Scientist: The target is an NmrA family transcriptional regulator from Pseudomonadota, possibly just one domain of it: MLEAMGFGATILRPTYFIDNEAMVKDVVLEHGVYPMPIGSKGVAMVSTRDIAEVAAIQLIRRDTAPTKLPIETINVIGPDTLTGDSAAAIWADVLDRPVVYGGGDPAGFEQNMATFLPRWTAYEMRLMAERYVSDGMIPETGDIERLTAMLGRPLHSYREFVAELVSN

The starting binder is a nanobody: DVQLVESGGGLVQPGGSLRLSCAASGDINSNMFMGWYRQAPGKQRELVATIVNDENKRYADSVKGRFTISRDNAKNTVYLQMNSLRPEDTAVYYCNAYQYVGIFRTRNYWGQGTLVTVSS

Predicted complex (target, then binder):
């Protein structure tokens, strides 16, 4: 549709935002449990700082191009393909104390959320967790290389985020 | 409200064993999680072991290979089997349980503590 209207654009397709992980800090600190039910397939969580910089680069590139560029799609993903176990291990290492993965139980996650959220909201959260557990959110070949070349630096890692979060 | 009743503490010689139990009662639901903490004299309370299920357990480095946490969901009871005890394991051991009351926010319940003394 955008090309048919003569519109040039860059479409950014981000994954799970690392920044959402701030929500789990207290459970990890208080109970030694990483509670996000992300399963074992892997989720390439991305920093919103990287999304924002990629967006800025693409806006400048299209604003300064001598001719209209074609519509392009860029997967904006992070450098880590995180499982529940590997996320828990990162928290444990940064905190220097034990942290265990809470398990990929989407139905249990729904039950927990339904105690304080509307039932339809808890159901939608269960569906999201089911997708992470069953399919993951894995980068396509070349995604990371393209992003690092575009940025001229490494992507922000999950470990960096956790370290910054706990230092505050 | 949830009540936690701990048992199994006592005096034991180095190299000995104890089994701690924590039975939960009251307003219990399937969303309750449990663990063991300890506080030695002059030290901060520290996590000893936590259990989500039989496959997802975590131990403090100082107790790995010696302590085993397990849970009987039918009895709402968590256990801490402590083997090869050392004088540095001497502490008040607390059972903790928690439930979610918000998105990754919890209400905590603590037992009264049970004293474990490891001494010759």
């Amino acid at each position: 549709m955008l090309e048919a209207m003569g519109f040039g654009a860059t479409i950014l397709r981000p994954t799970y935002f690392i920044d959402n992980e701030a929500m789990v800090k207290d459970v990890v600190l208080e109970h030694g449990v990483y509670p996000m039910p992300i399963g074992s397939k892997g989720v390439a969580m991305v920093s919103t700082r990287d999304i924002a910089e990629v967006a800025a680069i693409q806006l400048i590139r299209r604003d300064t191009a001598p001719t209209k560029l074609p519509i392009e799609t860029i997967n904006v993903i992070g450098p880590d393909t995180l499982t529940g176990d590997s996320a828990a291990a990162i928290w444990a290492d940064v905190l220097d104390r034990p942290v265990v993965y809470g398990g990929g139980d989407p139905a249990g996650f729904e039950q927990n959320m339904a105690t304080f959220l509307p039932r339809w909201t808890a159901y939608e959260m269960r569906l999201m967790a089911e997708r992470y557990v069953s399919d993951g959110m894995i980068p396509e070949t070349g995604d990371i290389e393209r992003l690092t070349a575009m940025l001229g630096r490494p992507l922000h890692s999950y470990r960096e985020f956790v370290a910054e979060l706990v230092s505050n | 409200d949830v009540q936690l009743v701990e048992s199994g503490g006592g005096l034991v010689q180095p190299g000995g064993s104890l089994r701690l139990s924590c039975a939960a009662s009251g307003d219990i639901n399937s969303n309750m999680f449990m663990g063991w903490y300890r506080q030695a004299p002059g030290k901060q309370r520290e996590l000893v072991a936590t259990i989500v299920n039989d496959e997802n357990k975590r131990y403090a480095d100082s107790v790995k290979g010696r302590f085993t946490i397990s849970r009987d969901n039918a009895k709402n009871t968590v256990y801490l089997q402590m083997n090869s005890l050392r004088p540095e394991d001497t502490a008040v051991y607390y059972c903790n349980a928690y439930q979610y009351v918000g998105i990754f926010r919890t209400r905590n319940y603590w037992g009264q503590g049970t004293l474990v003394t490891v001494s010759s």

With each chain numbered sequentially, rather than by an antibody scheme, where is the site?

Colleague: It spans the target's helical residues around Met23, His31, Asn112 and Phe116, plus loops around Pro35 and Gly102. Every structure and binding effect here is inferred by computation, not observed.

Scientist: What does the substitution Phe104Tyr do in the binder's CDR3?

Colleague: By the model, it makes the design less likely to bind. Phe104 lies against the target's Met23, Val24, Pro35, Met36 and Phe109, whereas the variant cannot be placed reliably. That greasy patch may leave a hydroxyl without a partner. The start remains the running best.

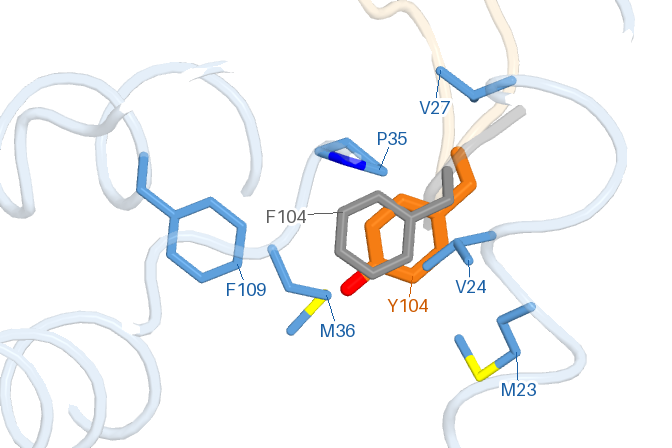
Phe104Tyr near the target's Met23, Pro35 and Phe109, with the old side chain gray, the new one orange and target residues blue. The close-ups each come from a single predicted structure, whose polar contacts are dashed; the discussion ignores those that don't recur across predictions.

Scientist: And Thr50Ser, in CDR2?

Colleague: The predicted chance of binding hardly moves, so threonine stays. Serine, a methyl group shorter, loses the contact with the target's Val100. Elsewhere, binder Leu47 leaves target Pro98, while binder Tyr100 reaches target Phe116, perhaps compensating.

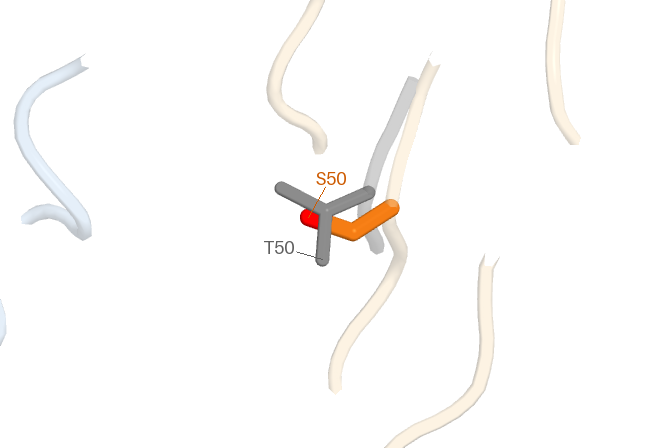
Thr50Ser, with the old binder laid onto the new pose and no target residue near enough to draw.

Scientist: What about Ile103Leu, in CDR3?

Colleague: This design is more likely to bind, by the model, and becomes the running best. Isoleucine touches the target's Phe116 and Leu117; leucine touches Phe116 and Met23. The pose shifts, and framework Tyr37 gains hydrogen bonds to target His31, though binder Asn31 loses its bond to target Asn112. Both side chains are hydrophobic, so the different branching probably matters.

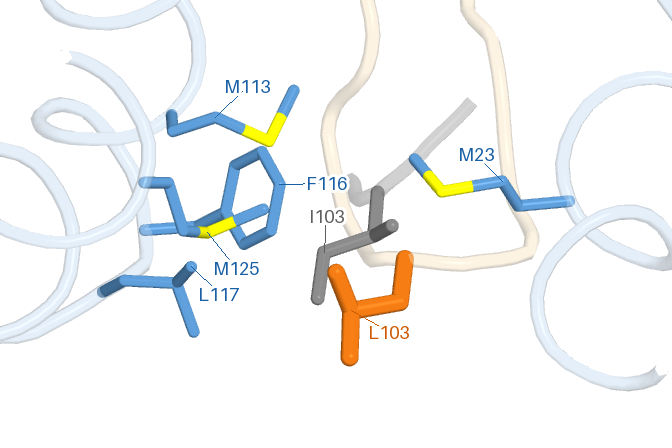
Ile103Leu beside the target's Met23, Phe116 and Leu117.

Scientist: How do Asn29His and Asn31Ile in CDR1 fare with Asn108Gly in CDR3?

Colleague: The model finds binding far less likely, and they are dropped. Asn29 only grazes the target's Thr115, but Asn31 hydrogen-bonds to target Gln111 and Asn108 to target His31. Losing those polar side chains could be costly, though with no dependable pose, the cause stays open.

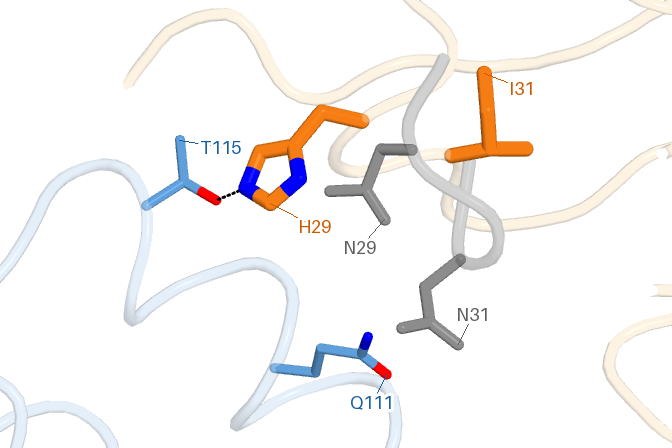
Asn31Ile and Asn29His near the target's Gln111 and Thr115.

Scientist: Suppose the step is Phe33Lys in CDR1 with Asn56Trp in CDR2.

Colleague: That pair is much less likely to bind, by the model, and is set aside. Phe33 has no steady target contact here, while Asn56 rests on the target's Gly103 and hydrogen-bonds to the Gly104 backbone. The variant's placement is uncertain. Tryptophan may crowd that loop, or lysine's charge may suit its surroundings poorly.

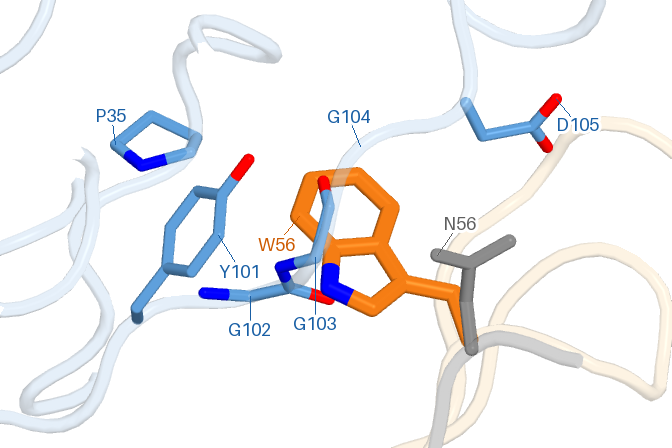
Asn56Trp near the target's Gly103, Gly104 and Asp105, with the variant laid onto the earlier pose.

Scientist: What comes of Asn31Phe with Tyr98Phe, in CDR3?

Colleague: Binding becomes more likely in the model, so both enter the running best. Phe31 gives up the hydrogen bond to target Gln111 and finds no steady partner. Phe98 keeps target Val27 but leaves His31. Meanwhile, binder Met32 settles against the target's Pro35, Phe109 and Asn112. That packing may explain the gain, but neither substitution can take the credit alone.

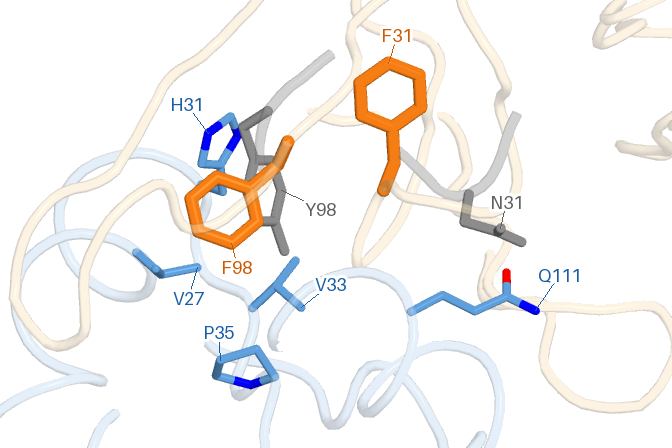
Tyr98Phe and Asn31Phe with the target's Val27, His31 and Gln111.

Scientist: And Asn108Tyr by itself?

Colleague: It lowers the modelled likelihood of binding, so asparagine stays. Asn108 now hydrogen-bonds to the target's Glu30 and His31; tyrosine merely leans on them. Binder Tyr37 also loses a bond to His31, although binder Asn96 gains one. A small amide seems to fit this polar spot better than a ring.

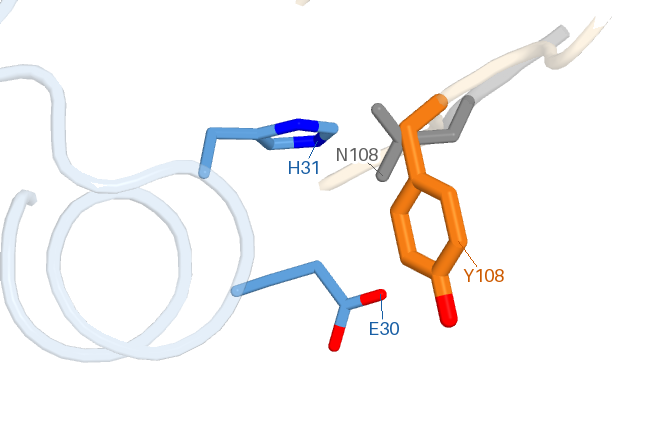
Asn108Tyr beside the target's Glu30 and His31.

Scientist: What happens with Val52Leu, Glu55Gly and Asn56Arg, all in CDR2?

Colleague: By the model, the design is far less likely to bind, and the running best stands. Beforehand, Val52 touches target Asp105, Glu55 has no lasting contact, and Asn56 holds the target's Gly103 and Gly104. No trustworthy pose emerges afterward. Replacing Asn56 is again a suspect, though glycine could also loosen the loop.

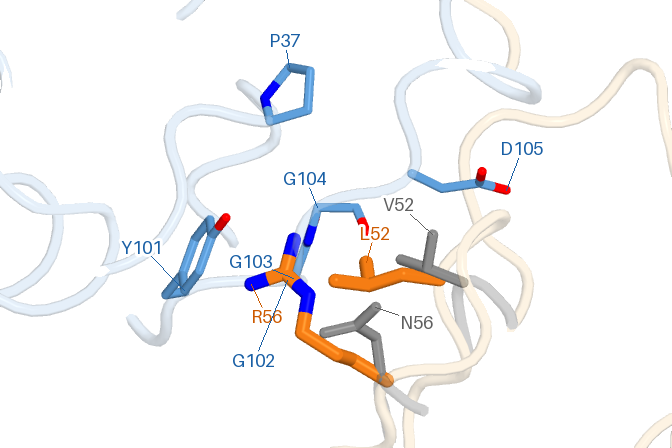
Asn56Arg and Val52Leu near the target's Gly103, Gly104 and Asp105, with the variant laid onto the earlier pose.

Scientist: And Met32Tyr in CDR1, together with Val52Leu and Phe104Tyr?

Colleague: This combination is more likely to bind, the model says, and all three carry forward. Tyr32 keeps methionine's contacts, adds target Gly108 and hydrogen-bonds to the backbone of target Pro35. Leu52 reaches target Gly103 as well as Asp105. Tyr104, like the phenylalanine before it, lies on the target's Ala22 and Met23. That setting differs from the first step, which may be why the hydroxyl is now tolerated. Their separate contributions are unknown.

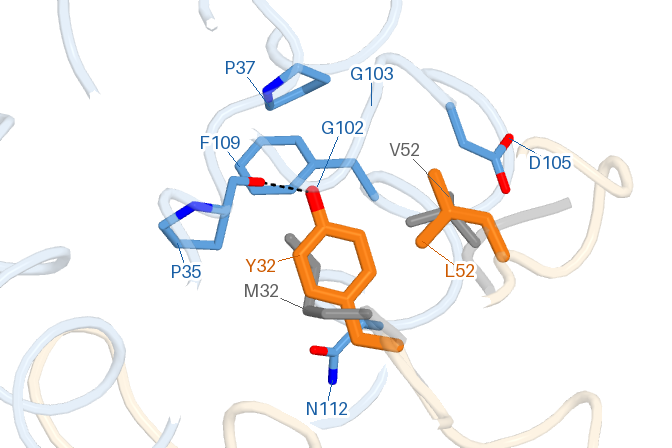
Met32Tyr and Val52Leu with the target's Pro35, Gly103, Asp105 and Phe109.

Scientist: How about Tyr32Arg, Asp54Asn in CDR2, and Tyr104Phe?

Colleague: The model rates them less likely to bind, and none is kept. Arg32 retains the backbone bond to target Pro35 but stops packing on Pro35 and Gly108. Asn54 removes a like-charge pairing with target Asp105 and bonds to it and Gly104, while Phe104 keeps the same partners. Elsewhere, binder Arg58 loses its salt bridge to target Asp85, and binder Leu103 leaves Met23. The losses apparently outweigh the charge relief.

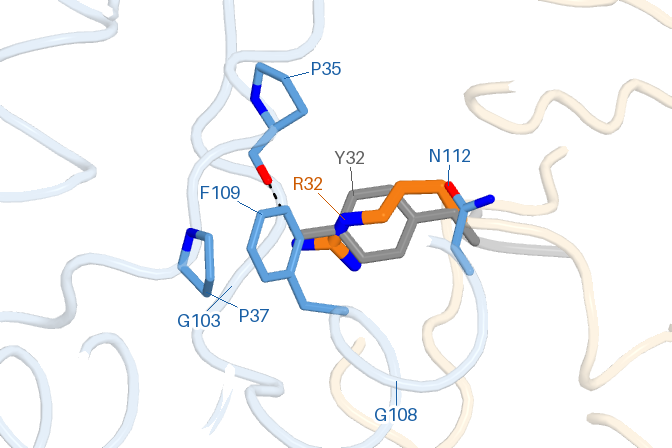
Tyr32Arg near the target's Pro35, Gly108, Phe109 and Asn112.

Scientist: What of Tyr32His, Asn56Gln and Tyr104Trp?

Colleague: Predicted binding is far less likely, so the running best holds. The model cannot settle on a pose. Histidine may fall short of tyrosine's reach to target Pro35, or tryptophan may be too bulky beside target Ala22 and Met23. Asn56 by now only brushes the target's glycine loop, so its role is unclear.

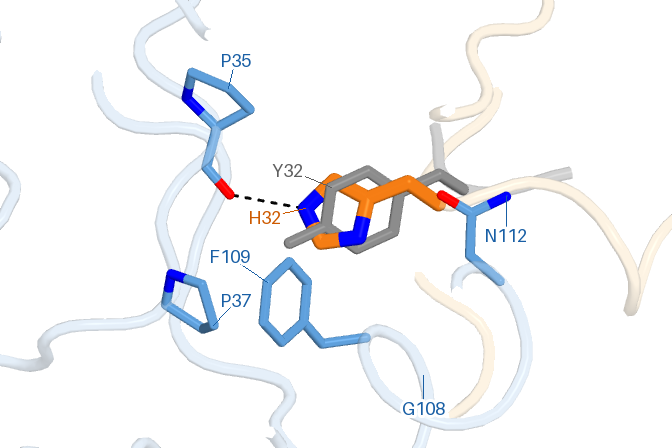
Tyr32His among the target's Pro35, Gly108, Phe109 and Asn112.

Scientist: Does Arg58Asn, in CDR2, make a difference?

Colleague: By the model, it is about as likely to bind, and arginine stays. The salt bridge to target Asp85 disappears, but asparagine hydrogen-bonds to the backbone of the target's Tyr101 and Gly102, residues that arginine packs against. One polar attachment seems to replace another, so the salt bridge looks dispensable.

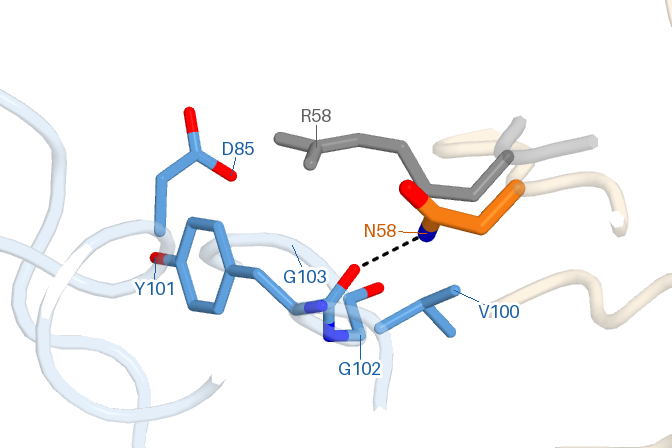
Arg58Asn with the target's Asp85, Tyr101 and Gly102.

Scientist: And Ser30Asp in CDR1 with Tyr104Met?

Colleague: The modelled chance of binding is essentially unchanged, and neither is adopted. Aspartate, like serine, only skims target Gln111. Methionine covers the target's Ala22 and Met23 as tyrosine does, suggesting that this contact needs no ring.

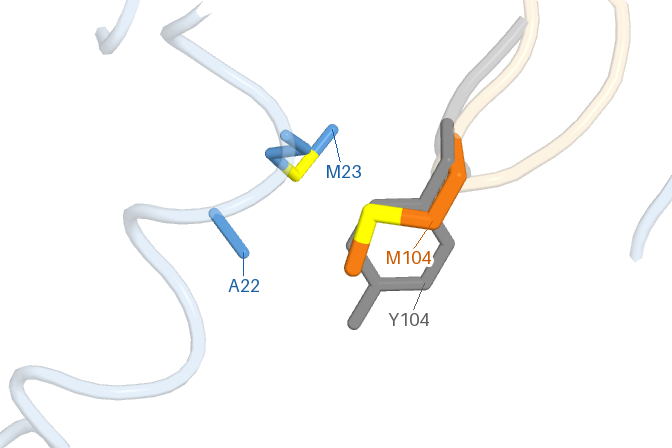
Tyr104Met beside the target's Ala22 and Met23.

Scientist: What does Phe33Ile do?

Colleague: It leaves the design less likely to bind, by the model, so phenylalanine remains. The ring now lies across the target's Val33, Pro35 and Gly102, whereas isoleucine touches His31 instead. The pose shifts: binder Tyr32 loses target Gly108 and Asn112, and binder Asn29 loses its bond to target Gln111, despite some new CDR2 contacts. A broad ring may help seat CDR1.

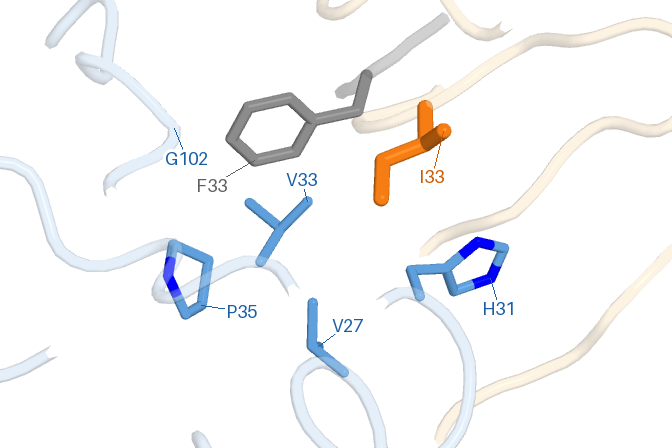
Phe33Ile with the target's His31, Val33, Pro35 and Gly102.

Scientist: And Phe33Trp, with Asn53Gly in CDR2 and Tyr100Trp in CDR3?

Colleague: The model finds binding about equally likely, so the running best is unchanged. Trp33 keeps target Val33, trading Pro35 and Gly102 for Val27 and His31. Gly53 bonds through its backbone to target Asp105, which asparagine hardly reaches. Trp100 gains the target's Pro35 and Phe109 but loses Val27 and tyrosine's hydrogen bond to the Met23 backbone. Binder Tyr32 also lets go of Pro35, so gains and losses may cancel.

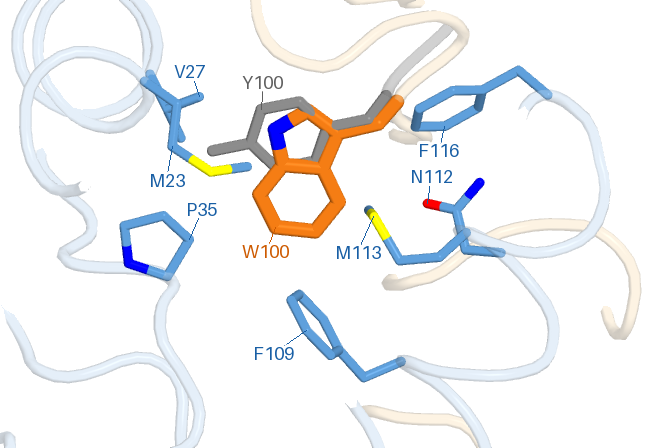
Tyr100Trp among the target's Met23, Pro35, Phe109 and Phe116.

Scientist: Which design is best overall?

Colleague: The one carrying Asn31Phe, Met32Tyr, Val52Leu, Tyr98Phe, Ile103Leu and Phe104Tyr. By the model, it is far more likely to bind than the start, with a confidently predicted interface: DVQLVESGGGLVQPGGSLRLSCAASGDINSFYFMGWYRQAPGKQRELVATILNDENKRYADSVKGRFTISRDNAKNTVYLQMNSLRPEDTAVYYCNAFQYVGLYRTRNYWGQGTLVTVSS

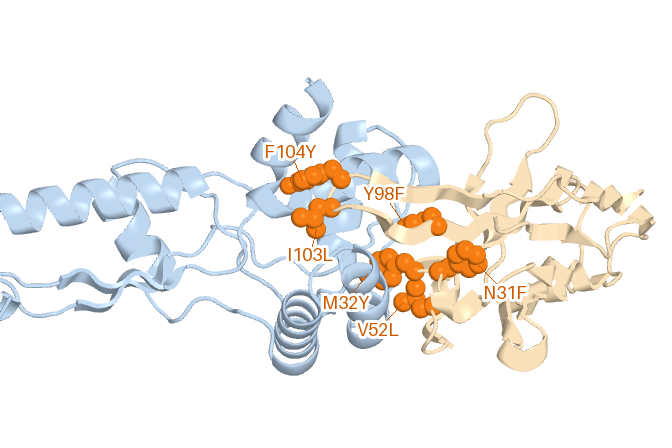
The final complex, with the target pale blue, the binder pale orange and side chains that differ from the start as orange spheres.

Scientist: So what does this target want from a binder?

Colleague: The predictions favor hydrophobic packing supported by hydrogen bonds. On the binder, that means aromatic Tyr32 and Phe33 around target Pro35, with Phe98, Tyr100 and Leu103 over the patch formed by the target's Met23, Val27 and Phe116. The binder's Tyr37, Asn96 and Asn108 supply polar groups for target His31.

Binder position 58 accepts arginine or asparagine. Position 104 appears to accept tyrosine or methionine in the final pose, although tyrosine is disfavored in the starting one.

The predictions argue against isoleucine at binder position 33 and tyrosine at 108. Be cautious, too, about replacing Tyr32 or Asn56: every such variant is predicted to bind less readily, though always alongside other substitutions.